# Mutational analysis of a nanobody against nitrogen regulatory protein P-II

The nanobody covers a mostly helical surface of nitrogen regulatory protein P-II from Pseudomonadota. Two helices and their adjoining loops present a patch of alanine, leucine and valine, bordered by charged and polar residues.

Target sequence: MKEIKAFIHRNRVADVVHALRAAGFNNISVVDVKGMLKALDSREEQYSIEIGEKVIAEAKLELVCAADQVDLAVEVIRKNARTGRRHAGSIYVTGIDAAFPIDG

Starting nanobody: QVQLVESGGGLVQPGGSLRLSCAASGFTISDDLLTWVRQAPGKGPEWIAVILGSVISNRTDSTKGRFTISRDNAKNTLYLQMTSLKPEDTALYYCAKYSTGPGGMTYRGPGTQVTVSS

Predicted starting complex, target first:
């Protein structure tokens, strides 16, 4: 089992989620984040009073899949998260040591 | 006008083989997310295989090793080679594409029926 984390521009989330679902990935979580990482182009920076710094409206997209599905998930995210800019985000893949369902 | 038209289905005996074709028009298949999906009566859709660029993925364990997705960019055609067919493979098989961009769209064909029966 692998976890995929993608930090992408917020305006790309709908297209990425729709493409992942079209490829058969259905267990997707999305979290809004205020990004200070250099993984995204800074043209759309806005000042955040909460943080006291310039930030970018990002989303963190997470999904879990079998190891043999990672190349597809990554390519789907890469192709659909593009902004036309030099830097459009980052994707990280990590191993899962254990997983436990929460029944009930 | 994007169109996908499947062909190659039919009645086949268990253990047999079929090659399904999906002829695409109105777009170039080489860069799109392309899928084969099957749907049996009373069941939800089942993603069989997916191709995006050079990445190929078999999404269904029960068909892995028996079904192979491929494409011919010169003919603008997607294929599903099916071997060792079983009665549980009986379904409507359709190809689909996902177009990216604002308001991204899924397009599918009408499908081709595969019936595996002795």
């Amino acid at each position: 089992m692998k976890e995929i984390k993608a930090f992408i521009h917020r305006n790309r989330v709908a297209d990425v989620v729709h493409a992942l679902r079209a490829a058969g990935f259905n267990n997707i979580s999305v979290v809004d984040v205020k990004g200070m990482l250099k993984a995204l182009d800074s043209r759309e920076e806005q000042y955040s009073i909460e943080i006291g710094e310039k930030v970018i409206a990002e989303a963190k997209l997470e999904l879990v899949c079998a190891a043999d599905q990672v190349d597809l998930a990554v390519e789907v995210i890469r192709k659909n998260a593009r902004t036309g800019r030099r830097h459009a985000g980052s994707i990280y893949v990590t191993g899962i040591d254990a997983a436990f369902p929460i029944d009930g | 006008q994007v169109q996908l038209v499947e062909s190659g289905g039919g009645l086949v005996q268990p253990g047999g083989s079929l090659r399904l074709s999906c002829a695409a028009s109105g777009f170039t298949i080489s860069d799109d997310l392309l899928t084969w999906v099957r749907q049996a009566p009373g069941k939800g859709p089942e993603w069989i295989a997916v191709i995006l660029g050079s990445v190929i993925s078999n999404r269904t364990d029960s068909t892995k090793g028996r079904f192979t997705i491929s494409r011919d960019n010169a003919k603008n055609t997607l294929y599903l080679q099916m071997t060792s067919l079983k009665p549980e493979d009986t379904a409507l098989y359709y190809c689909a594409k996902y177009s990216t961009g604002p308001g991204g769209m899924t397009y599918r064909g009408p499908g081709t029926q595969v019936t595996v029966s002795s």

Numbering is sequential along each chain and follows no antibody scheme. Initially, binder L33, W47 and Y98 lie along the target stretch from D15 to G24. The binder's CDR2 loop mainly covers the other helix, from Q69 to K79, and T100 in CDR3 reaches target N80. All structures and outcomes here are computational predictions, untested by experiment.

## 1. V55I

V55I, in CDR2, is evaluated for its effect on binding, and the prediction is favorable. Like valine, isoleucine rests against target D71, L72 and E75, while binder L52 gains contact with target L72. The extra carbon may tighten local packing a little in this setting. The mutant becomes the current lead.

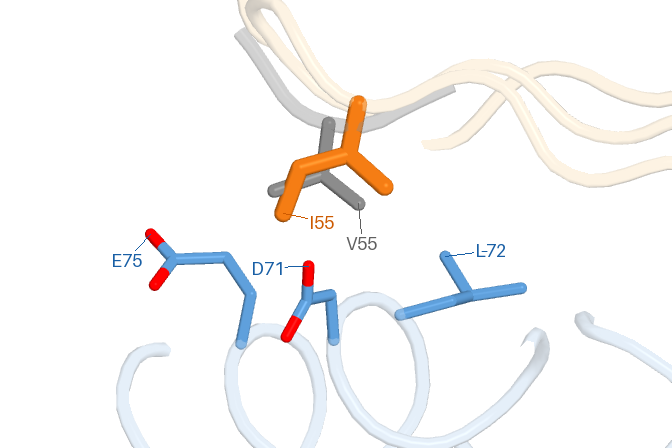
V55I with target D71, L72 and E75, showing the old side chain in gray, the new in orange and target residues in blue. The close-ups each come from a single predicted structure, whose polar contacts are dashed; a bond that most other predictions lack is treated as absent in the text.

## 2. L52K and R59K

The predicted effect of L52K with R59K is that binding gets much weaker. In the current lead, binder L52 lies against target L72, E75, V76 and K79, while binder R59 hydrogen-bonds to target Q69 and the backbone of A23 and G24. The mutant cannot be placed reliably on the target, and neither CDR2 mutation can be blamed separately. Both are discarded.

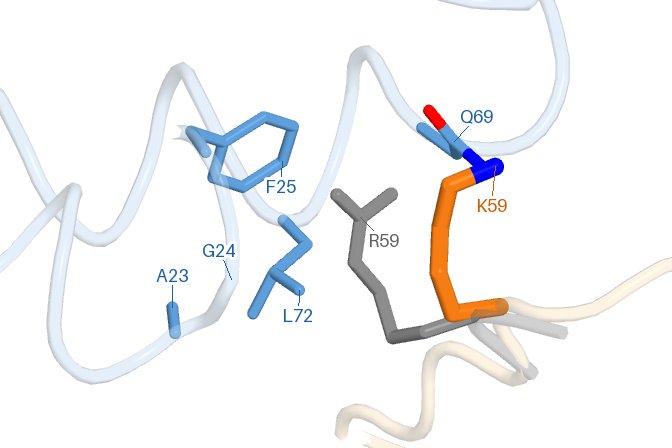
R59K superimposed on the earlier pose, with target A23, G24, F25, Q69 and L72.

## 3. P102Y

The computed affinity conferred by P102Y roughly equals that of the current lead. Neither residue at this CDR3 position holds a lasting contact with the target. Binder Y98 picks up a hydrogen bond to the backbone of target D15, without evident benefit. Proline stays.

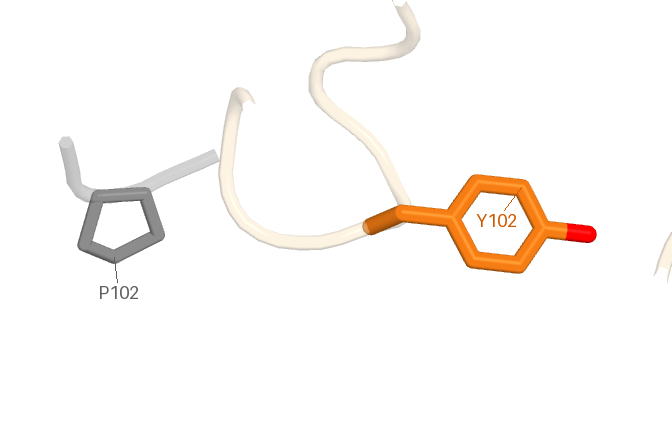
P102Y with the old binder laid onto the new pose and no target residue close enough to draw.

## 4. Y98R

The Y98R mutant is expected to gain affinity for the target. Arginine at this CDR3 position meets target H18, A19 and A22, as tyrosine does, and binder L52 loses contact with target L72, so the contacts do not explain the gain. A positive charge may suit the nearby target D15, although no salt bridge appears. This mutant becomes the current lead.

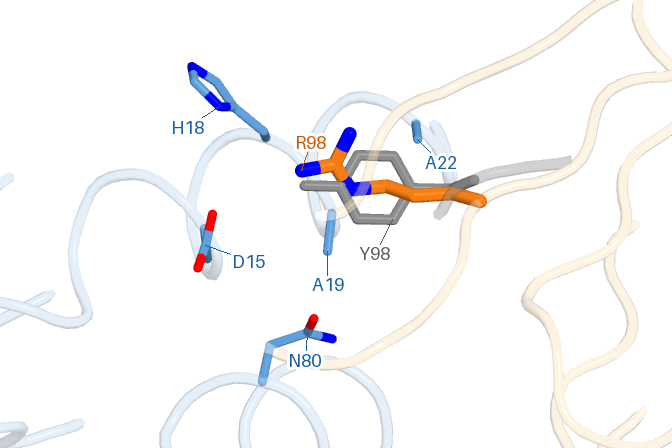
Y98R with target D15, H18, A19, A22 and N80.

## 5. T100V

In the T100V mutant, modelled binding is about as strong as in the current lead. Threonine touches target K79 and N80, whereas valine, with a methyl in place of the hydroxyl, touches only K79. A new hydrogen bond from the backbone of binder G101 to target N80 may compensate. The lead is unchanged.

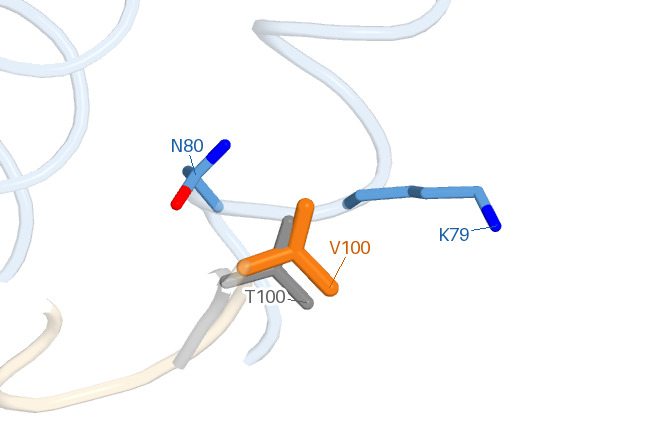
T100V beside target K79 and N80.

## 6. N58Q

Consider N58Q, in CDR2, which is predicted to leave binding much as it is. Both residues hydrogen-bond to target Q69 through their backbone, which probably explains why a longer side chain matters little. Asparagine is retained.

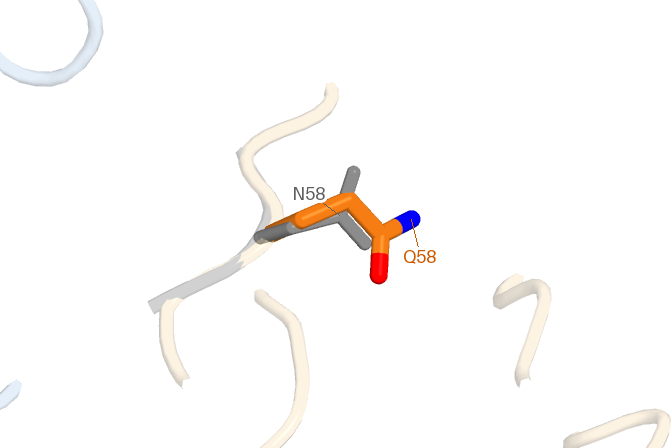
N58Q, with no target residue near enough to be shown.

## 7. S54K and R98Y

S54K and R98Y are evaluated together for their effect on binding, and the prediction is unfavorable. Position 54 in CDR2 makes no persistent target contact with either residue. Binder Y98 keeps target H18, A19 and A22 and adds a hydrogen bond to the D15 backbone, while binder T100 loses target K79. Since R98Y undoes an earlier gain, it is the likelier cause, though S54K may contribute. Neither is kept.

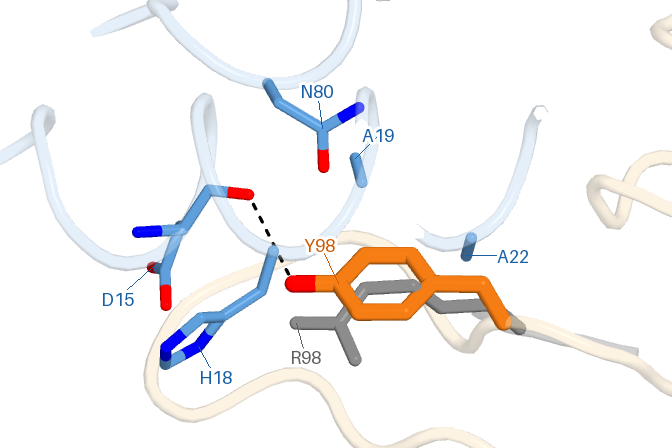
R98Y with target D15, H18, A19, A22 and N80.

## 8. T100V and P102Y

The expected effect of combining T100V and P102Y is that binding gets stronger. Binder V100 preserves the contacts with target K79 and N80, and the backbone of binder G101 gains a hydrogen bond to N80. Where proline only grazes target R12 and D15, tyrosine settles against R12, a common pairing of an aromatic ring with arginine.

Each mutation is neutral alone, but that result for P102Y comes from a lead still carrying Y98. The gain may therefore depend on the pair, or on Y102 in the presence of R98. Both mutations enter the current lead.

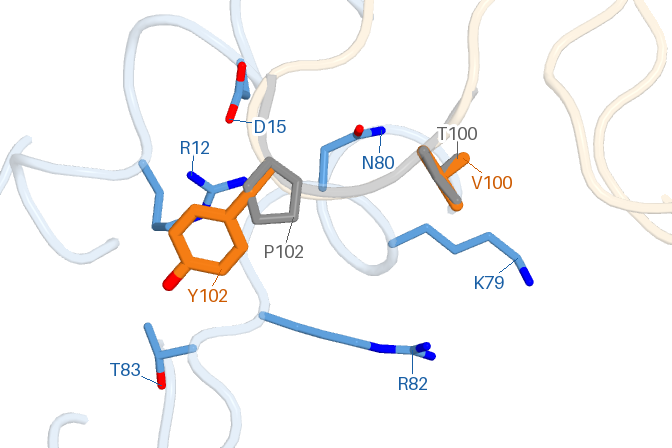
T100V and P102Y with target R12, D15, K79, N80, R82 and T83.

## 9. I55N and R98W

The predicted affinity conferred by I55N with R98W trails far behind that of the current lead. No dependable pose emerges, so the new contacts are unknown. Asparagine puts a polar amide where isoleucine meets target D71, L72 and E75, and tryptophan puts a rigid, uncharged ring where arginine meets target H18, A19 and A22. Either could be harmful, and both are dropped.

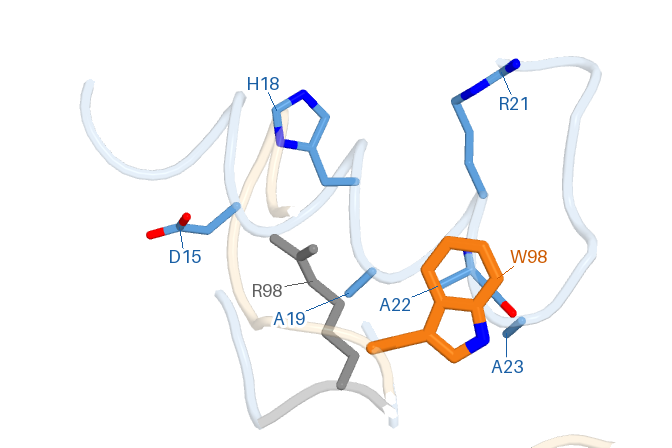
R98W superimposed on the earlier pose, with target D15, H18, A19, R21, A22 and A23.

## 10. R98L

The R98L mutant is expected to lose much of its affinity. Of target H18, A19 and A22, leucine retains only A19, and binder L33 also loses target A22. New contacts form between binder T106 and target H18 and between binder L52 and target L72, but do not make up the loss. Leucine may lack the reach and charge this site favors. Arginine stays.

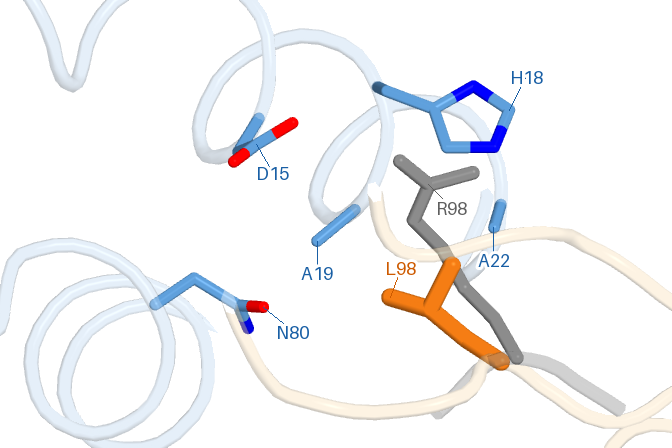
R98L with target D15, H18, A19, A22 and N80.

## 11. V50F

In the V50F mutant, modelled binding is far weaker than in the current lead. This CDR2 residue still touches target A23 and L72, but the binder's framework residue W47 loses its hydrogen bond to the target A22 backbone and its packing against A22 and A23. The ring is probably too bulky for the space and disturbs its neighbor. Valine is retained.

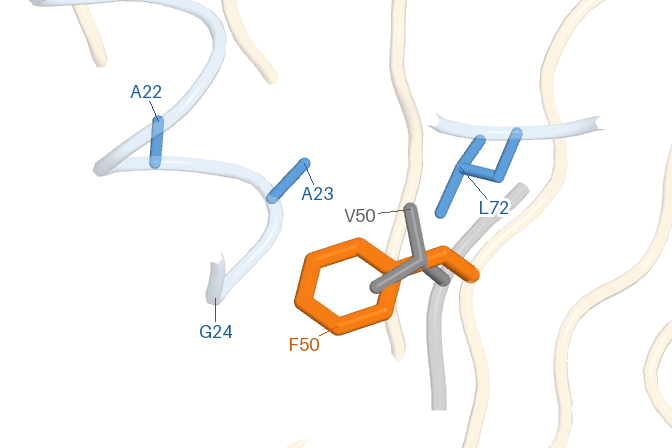
V50F among target A22, A23, G24 and L72.

## 12. R98Y and Y102E

Consider R98Y with Y102E, a pair predicted to worsen binding greatly. Binder Y98 again covers target H18, A19 and A22 and bonds to the D15 backbone. Glutamate gives up the contact with target R12 despite their opposite charges, and the backbones of binder G101 and G103 lose their hydrogen bonds to target N80 and D15, respectively. CDR3 seems less well seated, though the cost cannot be divided between the mutations. Neither is carried forward.

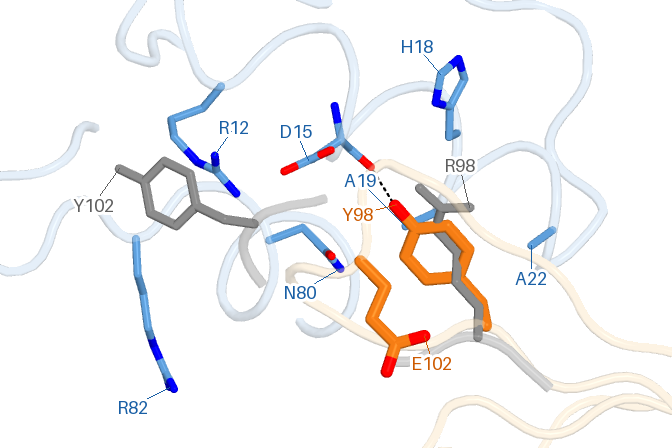
R98Y and Y102E with target R12, D15, H18, A19, A22, N80 and R82.

## 13. R98D

R98D is evaluated for its effect on binding, and the prediction is strongly unfavorable. Aspartate hydrogen-bonds to target H18 and touches A22, but loses A19. Binder T106 also bonds to target H18, while binder S57 and N58 lose their hydrogen bonds to target Q69. A short acidic side chain plausibly covers this helix poorly and may be repelled by target D15. The current lead stands.

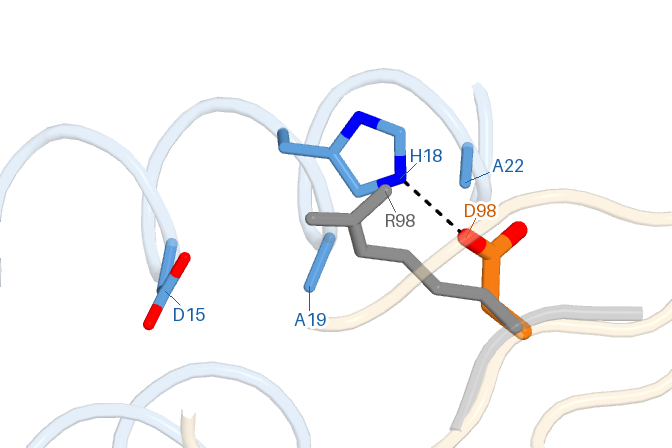
R98D with target D15, H18, A19 and A22.

## 14. T35Y

The computed effect of T35Y, in CDR1, is that binding gets much weaker. Threonine only brushes target A22, whereas tyrosine lies against it, and binder W47 loses contact with target A23. As at position 50, added bulk may crowd a closely fitted region. The mutation is discarded.

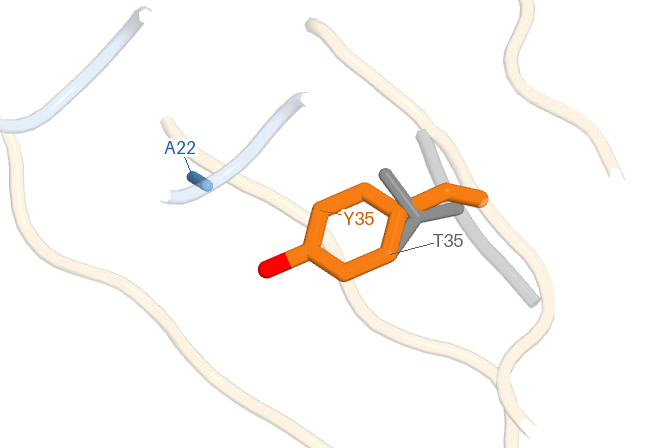
T35Y beside target A22.

## 15. R59F

The predicted affinity conferred by R59F about matches that of the current lead. Arginine's hydrogen bonds to target A23, G24 and Q69 disappear, as do those from binder S57 and N58 to target Q69. Phenylalanine instead lies across target G24, F25, Q69 and L72, suggesting that broader packing can replace polar contacts here. The lead keeps arginine.

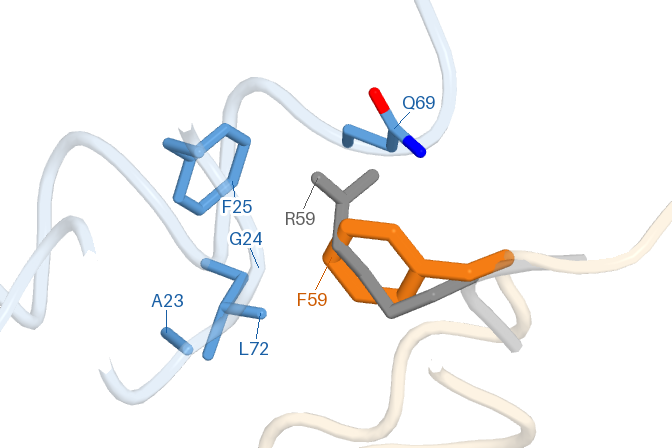
R59F with target A23, G24, F25, Q69 and L72.

## 16. G103I

The G103I mutant is expected to lose affinity sharply. The backbone of this CDR3 glycine hydrogen-bonds to target D15, whereas isoleucine makes only glancing contact with it. A branched side chain may prevent the close approach or backbone shape that glycine allows. Glycine is retained.

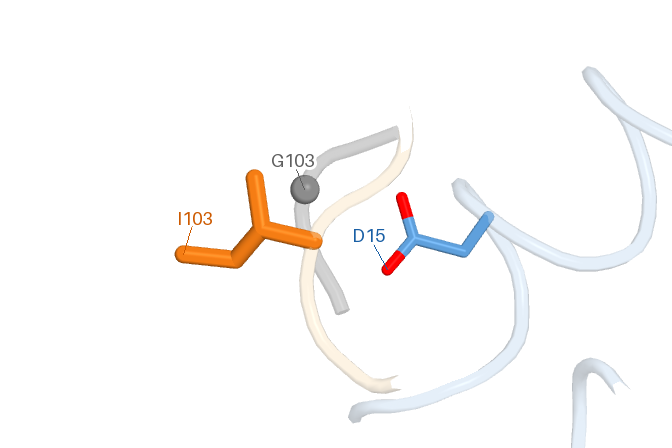
G103I beside target D15.

## 17. I55V

In the I55V mutant, modelled binding is about as strong as in the current lead. Valine meets the same target residues, D71, L72 and E75, although binder R98 loses target A22 and binder G101 loses its hydrogen bond to target N80. Isoleucine's earlier advantage apparently depends on the rest of the sequence, for reasons the contacts do not reveal. Isoleucine stays.

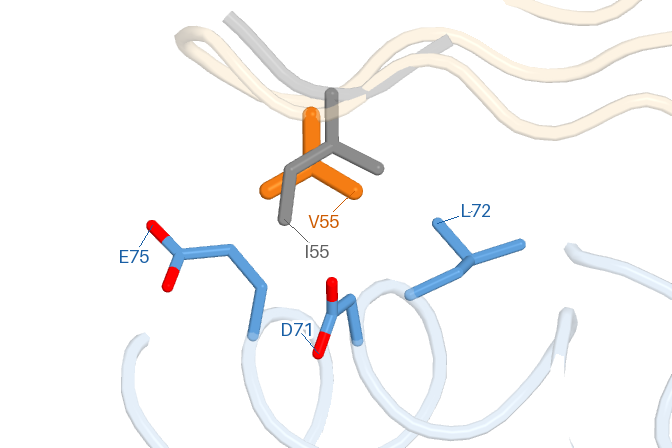
I55V with target D71, L72 and E75.

## The final design and the target's preferences

The best design overall is mutant 8, which carries V55I, Y98R, T100V and P102Y. It is predicted to bind far better than the starting nanobody, and its interface is modelled with moderate confidence.

Final sequence: QVQLVESGGGLVQPGGSLRLSCAASGFTISDDLLTWVRQAPGKGPEWIAVILGSIISNRTDSTKGRFTISRDNAKNTLYLQMTSLKPEDTALYYCAKRSVGYGGMTYRGPGTQVTVSS

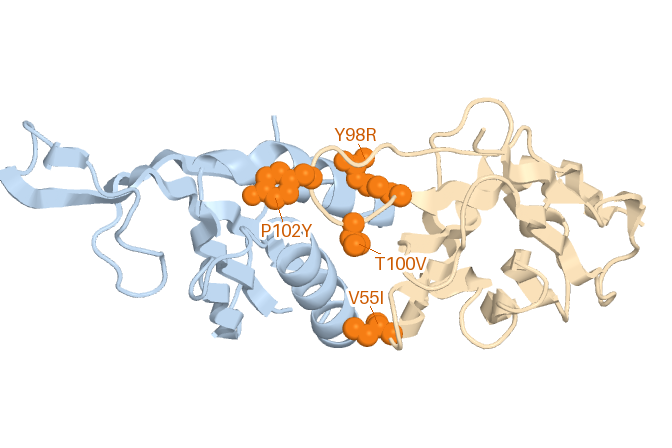
The final complex, with the target in pale blue, the binder in pale orange and side chains that differ from the start as orange spheres.

In the predictions, binder L33, W47, V50, L52 and I55 form a nonpolar face over target A22, A23, L72 and their neighbors. Compact residues are favored at binder positions 35 and 50, and isoleucine or valine serves at 55. Binder residues 57 to 59 hydrogen-bond to target Q69, although 58 accepts glutamine and 59 accepts phenylalanine. Binder K64 forms a salt bridge with target D68 whose contribution is untested.

In CDR3, the predictions favor long, positively charged arginine at 98, valine at 100 together with tyrosine at 102 against target R12, and glycine at 103 beside target D15. They disfavor tyrosine, leucine or aspartate at 98, a bulky branched residue at 103, and aromatic rings at 35 or 50 that disturb binder W47. The pairs L52K with R59K and I55N with R98W also fare poorly, though the responsible mutation in each remains unresolved.